Biochemist: The target is a DUF3791 domain-containing protein from Bacteroidales, or possibly one domain of it, and the binder is a nanobody.

Target sequence: MLPYLVELTREERILGFVATSIETLSRRLNRPYIEVYAAMKESGALQYMVDCYEPLHTQSREYVDDSILEFIHNRNISI

Starting nanobody: QVQLQESGGGLVQAGGSLRLSCAASGRTDGVGRMGWFRQAPGKEREFVAAVILIFGVTYYADSVKGRFTISRDNAKNTVFLQMNSLKPEDTAVYYCAGWEGLGFDFSREAADYWGKGTQVTVSS

What is the site like?

Structural biologist: It is mostly helical and largely hydrophobic. All structures and binding effects here are computed, with no experimental measurement behind them. Numbering runs sequentially along each chain, without an antibody scheme.

The binder's CDR2 loop sets Ile54, Phe55 and Val57 against target Leu15, Val18, Ala19, Ile22, Tyr33, Ile34 and Tyr37. From CDR3, Leu102 and Phe104 share that surface and extend to target Gly16 and Glu23. Binder Phe47 and Tyr59 rest on the target's N-terminal end.

Biochemist: What comes of the binder mutations Gly32→Asp in CDR1 and Phe55→Met in CDR2?

Structural biologist: The mutant ranks worse than the start. It docks differently. Gly32 only grazes target Tyr33, whereas Asp32 hydrogen-bonds to target Tyr37 and forms a salt bridge with target Lys41. Phe55 covers target Leu15, Val18, Ala19, Ile22 and Tyr37, but Met55 lies on target Glu11, Ile14, Leu15 and Val50. The new polar contacts apparently fail to compensate for the original fit.

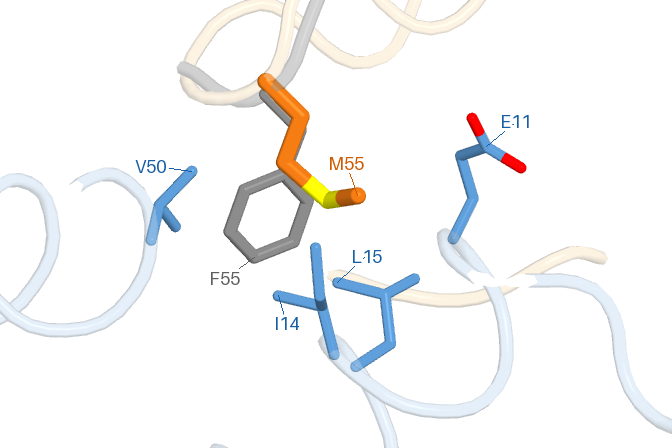
Phe55→Met by target Glu11, Ile14, Leu15 and Val50, with the old binder laid onto the new pose (old side chain gray, new orange, target residues blue). Each close-up shows one of several predicted models, with close polar atoms joined by dashes; only those that persist from model to model count as bonds in the text.

Biochemist: And Gly101→Lys with Leu102→Val, in CDR3?

Structural biologist: That pair is predicted to bind far more weakly. Originally, Gly101 skims target Glu23 and Tyr33, while Leu102 nestles among target Ala19, Ile22, Glu23 and Tyr33, with a backbone hydrogen bond to that glutamate. The mutant cannot be placed reliably. Lysine may crowd the loop, or valine may fit poorly.

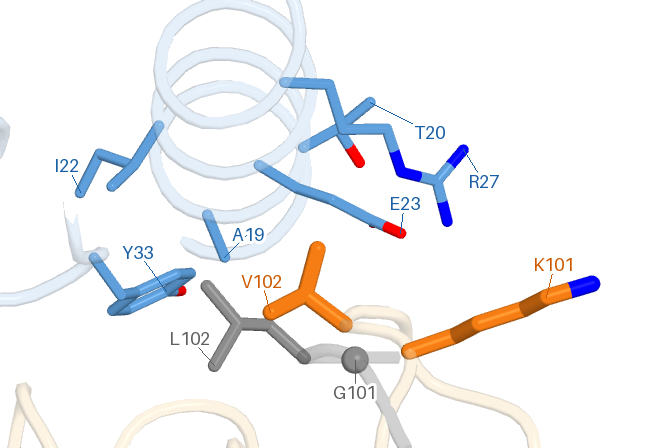
Gly101→Lys and Leu102→Val, with target Ala19, Ile22, Glu23, Arg27 and Tyr33.

Biochemist: What about Ile54→Val in CDR2?

Structural biologist: It ranks better and becomes the running best. One carbon shorter, valine gives up target Ile22 but keeps target Tyr33, Ile34 and Tyr37, and binder Asp29 now meets target Pro32. The smaller hydrophobic group may let the loops settle more comfortably.

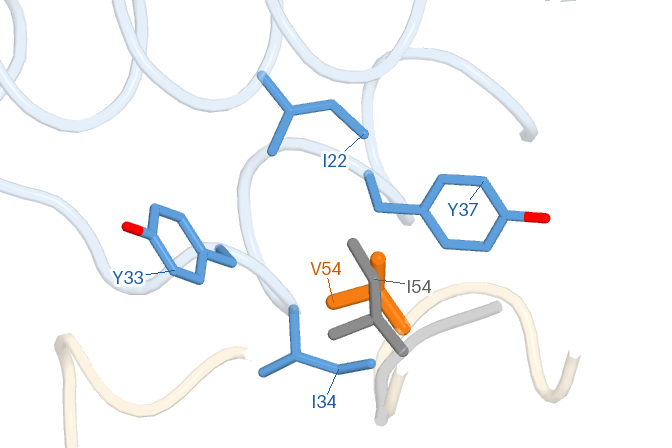
Ile54→Val beside target Ile22, Tyr33, Ile34 and Tyr37.

Biochemist: With Val54 carried forward, how does Ser107→Trp in CDR3 fare?

Structural biologist: It is predicted to be severely damaging. Serine just brushes target Pro3, and with tryptophan no dependable binding arrangement emerges. There may be too little room for an indole ring.

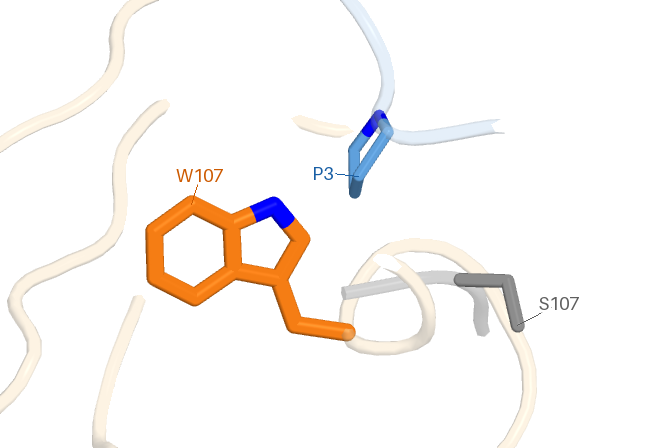
Ser107→Trp near target Pro3, with the mutant laid onto the earlier pose.

Biochemist: What does Leu102→His do?

Structural biologist: It ranks far worse than the running best. Leucine's packing against target Ala19, Ile22, Glu23 and Tyr33 gives way to an uncertain pose. A flat, polar imidazole is probably a poor substitute in that mostly nonpolar niche.

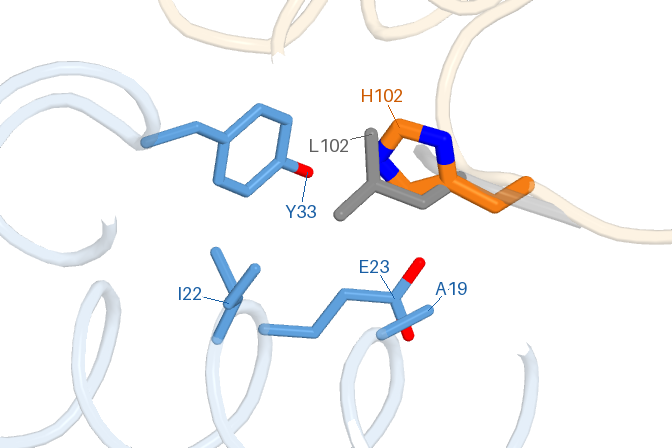
Leu102→His laid onto the earlier pose, with target Ala19, Ile22, Glu23 and Tyr33.

Biochemist: And Phe55→Tyr together with Gly103→Phe in CDR3?

Structural biologist: Predicted binding is much weaker. Before the change, Phe55 fills the hydrophobic patch around target Ala19 and Gly103 lightly touches target Glu23; afterwards, no placement is convincing. Burying a hydroxyl or replacing a flexible glycine with a ring could each be costly.

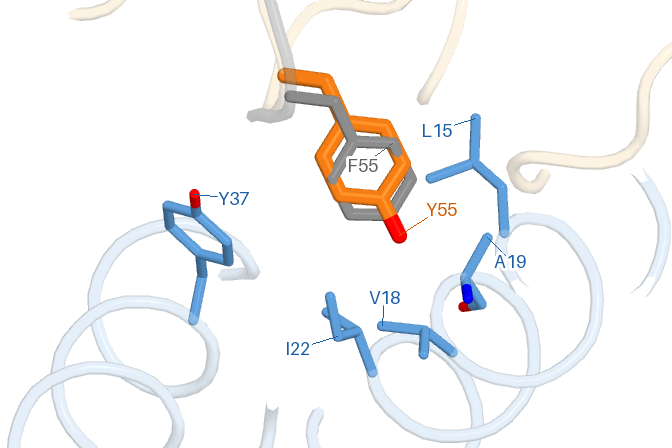
Phe55→Tyr with target Leu15, Val18, Ala19, Ile22 and Tyr37.

Biochemist: How about Gly103→Arg with Ser107→Leu?

Structural biologist: This mutant ranks worse. Arg103 turns a faint contact with target Glu23 into a backbone hydrogen bond, while Leu107, like serine, hardly reaches target Pro3. The pose shifts and binder Phe106 loses its packing on that proline, which may outweigh the new bond.

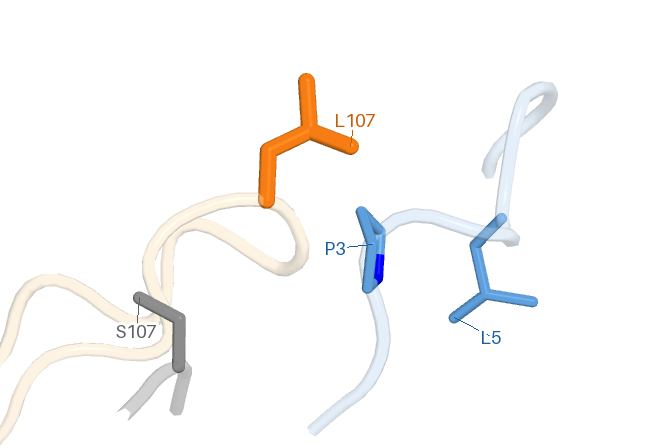
Ser107→Leu near target Pro3 and Leu5, with the old binder laid onto the new pose.

Biochemist: What happens with Leu102→Phe?

Structural biologist: It is predicted to bind far more weakly. No trustworthy pose replaces leucine's fit between target Ala19, Ile22, Glu23 and Tyr33. Since phenylalanine is hydrophobic too, I infer that size and shape matter here, consistent with the histidine result.

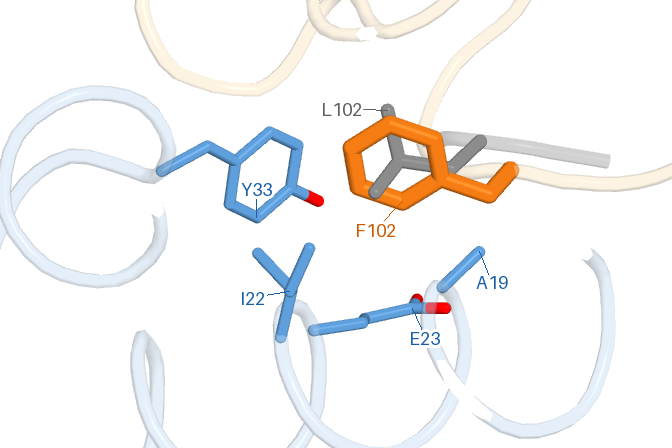
Leu102→Phe with target Ala19, Ile22, Glu23 and Tyr33.

Biochemist: And Val57→Ile in CDR2?

Structural biologist: It is predicted to be tolerated, ranking about level, so valine stays. The longer side chain firms up a marginal contact with target Leu15, but binder Phe106 comes off target Pro3. The two effects may cancel.

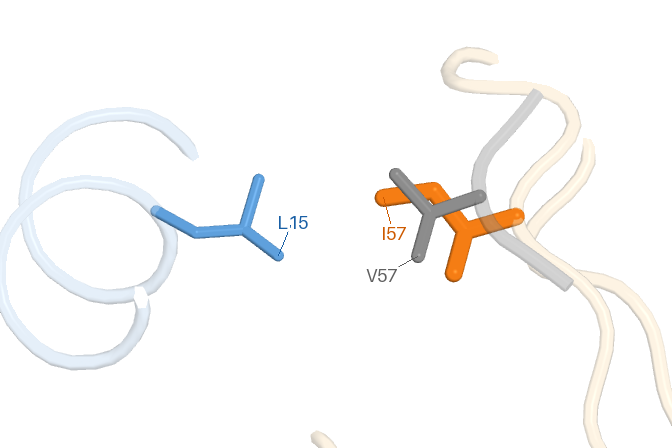
Val57→Ile beside target Leu15.

Biochemist: What about Gly30→Arg in CDR1?

Structural biologist: That is predicted to be advantageous, and it joins the running best. Glycine scarcely contacts target Tyr33, while arginine sits near target Arg27, another positive charge. Binder Phe104 also loses target Gly16, and binder Phe106 loses target Pro3. These contacts don't explain the gain.

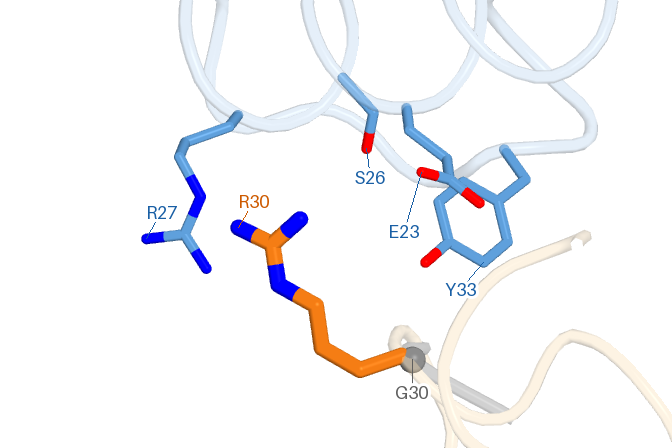
Gly30→Arg with target Glu23, Ser26, Arg27 and Tyr33.

Biochemist: On top of Arg30 and Val54, what does Asp29→Phe in CDR1 do?

Structural biologist: The ranking is essentially unchanged, so the running best stands. Aspartate grazes target Tyr33, whereas phenylalanine lies along the target loop at Asn30, Arg31 and Pro32, and binder Phe104 regains target Gly16. Extra contact need not mean tighter predicted binding.

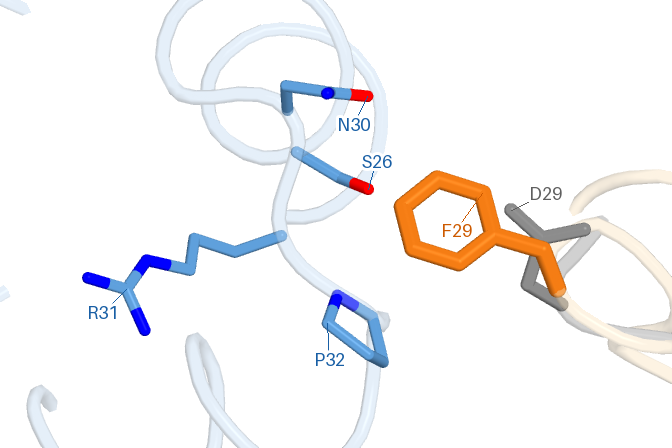
Asp29→Phe with target Ser26, Asn30, Arg31 and Pro32.

Biochemist: And Asp29→Phe combined with Phe55→Leu?

Structural biologist: This mutant is predicted to bind more tightly, and both mutations are kept. Phe29 rests on target Arg31 and Pro32. Leu55 retains target Ala19 and Tyr37 while releasing target Leu15, Val18 and Ile22. Binder Arg30 gains a hydrogen bond to target Ser26, and binder Phe104 recovers target Gly16. Because Phe29 alone makes little difference, leucine seems to tip the balance, perhaps by letting CDR1 seat better, though it may need Phe29 to do so.

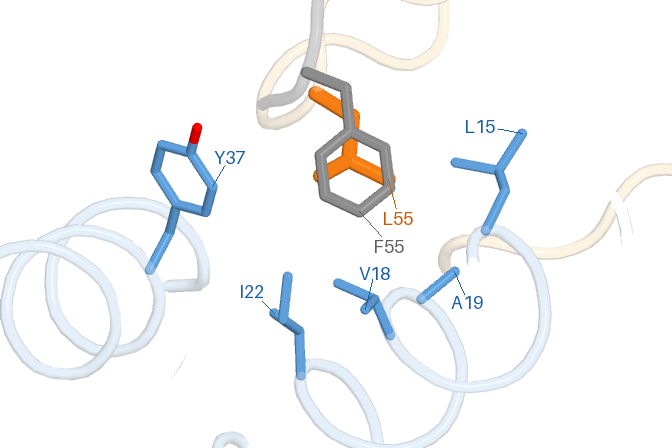
Phe55→Leu with target Leu15, Val18, Ala19, Ile22 and Tyr37.

Biochemist: From there, what about Phe29→Tyr?

Structural biologist: It ranks far worse. The ring leaves target Arg31 and Pro32 and merely brushes target Tyr33. Binder Arg30 loses both its hydrogen bond to target Ser26 and its packing against target Arg27. One added hydroxyl appears to unsettle this stretch of CDR1.

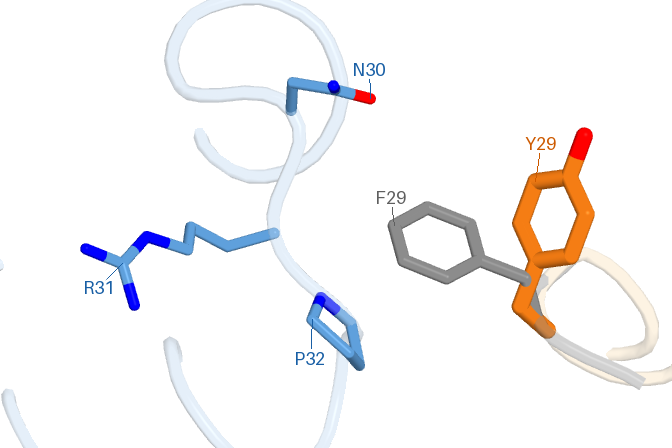
Phe29→Tyr with target Asn30, Arg31 and Pro32.

Biochemist: How do Phe104→Leu and Phe106→Trp fare in CDR3?

Structural biologist: They are predicted to be tolerated, with no real gain, and aren't kept. Phe104 covers target Leu15, Gly16 and Ala19, whereas Leu104 only skims target Glu12 and Gly16. Neither residue at binder position 106 makes a lasting contact. Binder Leu55 loses target Ala19, but binder Arg30 adds a backbone hydrogen bond to target Tyr33, possibly offsetting the lost packing.

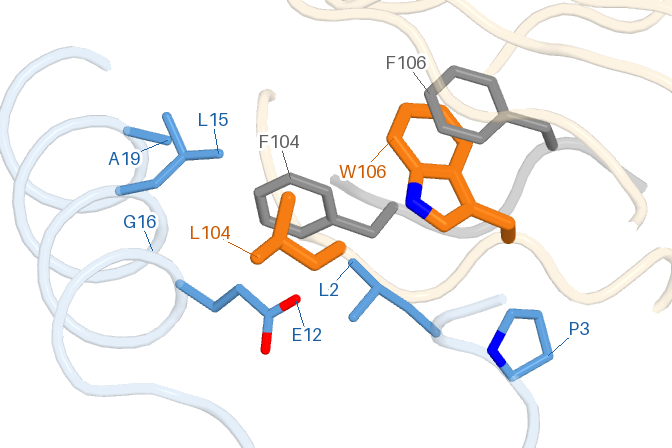
Phe104→Leu and Phe106→Trp with target Leu2, Pro3, Glu12, Leu15, Gly16 and Ala19.

Biochemist: And Val57→Thr with Trp99→Tyr in CDR3?

Structural biologist: Weaker binding is predicted. Valine sits against target Leu15, which threonine hardly touches. Binder position 99 has no consistent target contact either way, and binder Phe104 picks up target Leu2. Poorer hydrophobic contact at 57 could contribute, but this pair can't separate the causes.

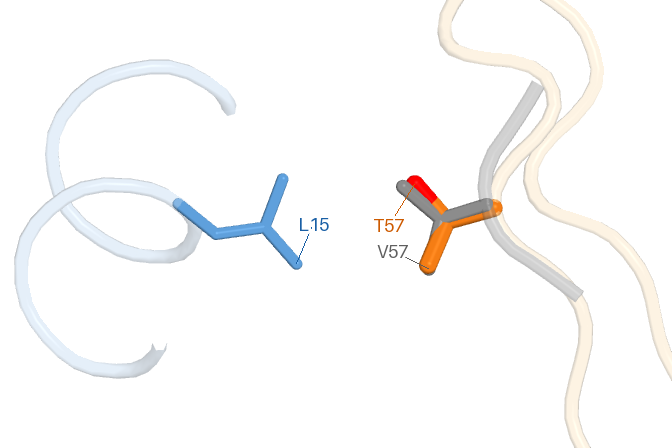
Val57→Thr beside target Leu15.

Biochemist: What of Leu55→Ala with Phe104→Val?

Structural biologist: Together they are predicted to be highly damaging. Leu55 normally meets target Ala19 and Tyr37, and Phe104 meets target Leu15, Gly16 and Ala19. With both shortened, the docking is unresolved, plausibly because too much hydrophobic surface goes at once.

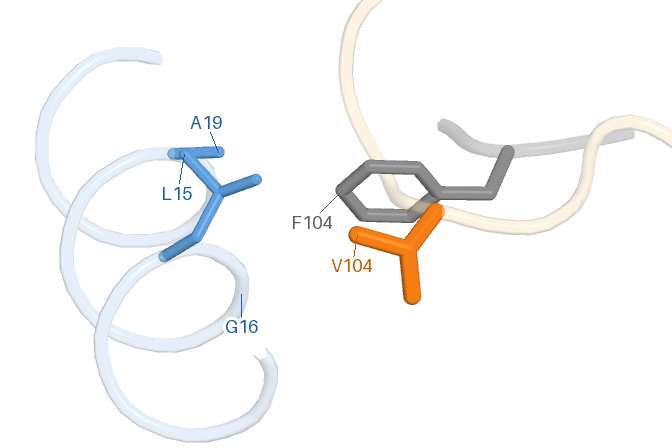
Phe104→Val with target Leu15, Gly16 and Ala19.

Biochemist: And Val57→Thr by itself?

Structural biologist: It ranks worse. Here threonine packs against target Leu15 just as valine does. Their shapes are similar, so the likely cost is a hydroxyl replacing a methyl beside a nonpolar side chain, which fits isoleucine being tolerated.

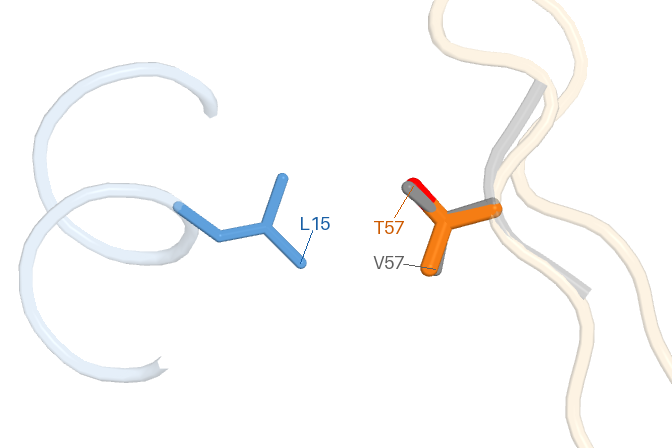
Val57→Thr with target Leu15.

Biochemist: What about Val54→Tyr plus Leu55→Met?

Structural biologist: The mutant is predicted to bind much more weakly. In the running best, Val54 fits against target Tyr33, Ile34 and Tyr37, with Leu55 alongside on target Ala19 and Tyr37. The mutant has no reliable pose. Tyrosine may be too bulky where valine outranks isoleucine, although methionine could also contribute.

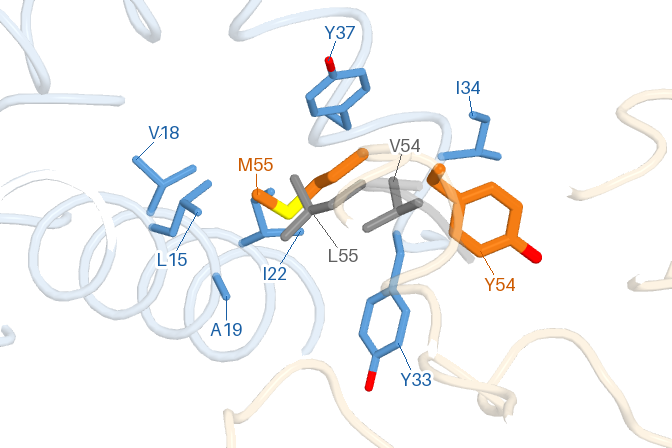
Val54→Tyr and Leu55→Met with target Ala19, Ile22, Tyr33, Ile34 and Tyr37.

Biochemist: And Val57→Thr with Gly101→Phe?

Structural biologist: That ranks far worse. Val57's contact with target Leu15 and Gly101's light touch on target Glu23 and Tyr33 give way to an undetermined pose. Threonine alone is less damaging, so phenylalanine probably adds to the harm, perhaps by crowding the loop beside binder Leu102.

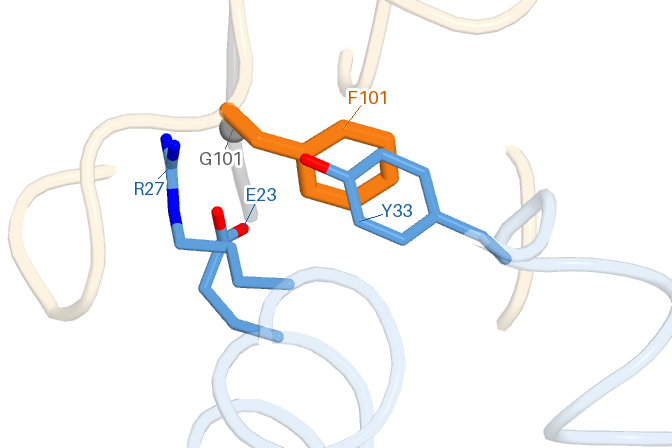
Gly101→Phe laid onto the earlier pose, with target Glu23, Arg27 and Tyr33.

Biochemist: Which design is best overall?

Structural biologist: The one carrying Asp29→Phe, Gly30→Arg, Ile54→Val and Phe55→Leu. It ranks far better than the start, and its interface is predicted with confidence.

Final sequence: QVQLQESGGGLVQAGGSLRLSCAASGRTFRVGRMGWFRQAPGKEREFVAAVILVLGVTYYADSVKGRFTISRDNAKNTVFLQMNSLKPEDTAVYYCAGWEGLGFDFSREAADYWGKGTQVTVSS

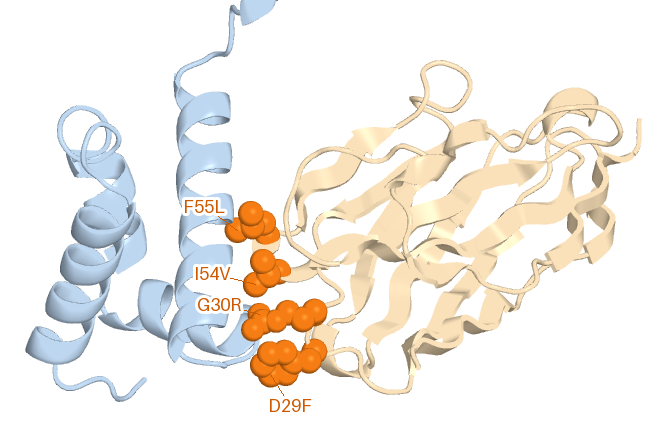
The whole final complex, with the target pale blue, the binder pale orange and side chains that differ from the start as orange spheres.

Biochemist: So what does this target want from a binder?

Structural biologist: The predictions favor modestly sized aliphatic side chains on the target's helices. In the binder, that means valine at 54 against target Tyr33, Ile34 and Tyr37, leucine at 55 against target Ala19 and Tyr37, and valine or isoleucine at 57 against target Leu15. They strongly favor keeping Leu102, with its packing and its backbone hydrogen bond to target Glu23. Binder Phe104 covers target Leu15, Gly16 and Ala19, though leucine is tolerated there alongside Trp106.

In CDR1 they favor Arg30, near target Ser26 and Arg27, and, in combination with Leu55, Phe29 against target Arg31 and Pro32.

They argue against tyrosine at binder position 29, threonine at 57, histidine or phenylalanine at 102, and tryptophan at 107. Enlarging Gly101 or Gly103, putting tyrosine at 54, or shrinking 55 and 104 together also looks unfavorable, although that evidence comes only from paired mutations.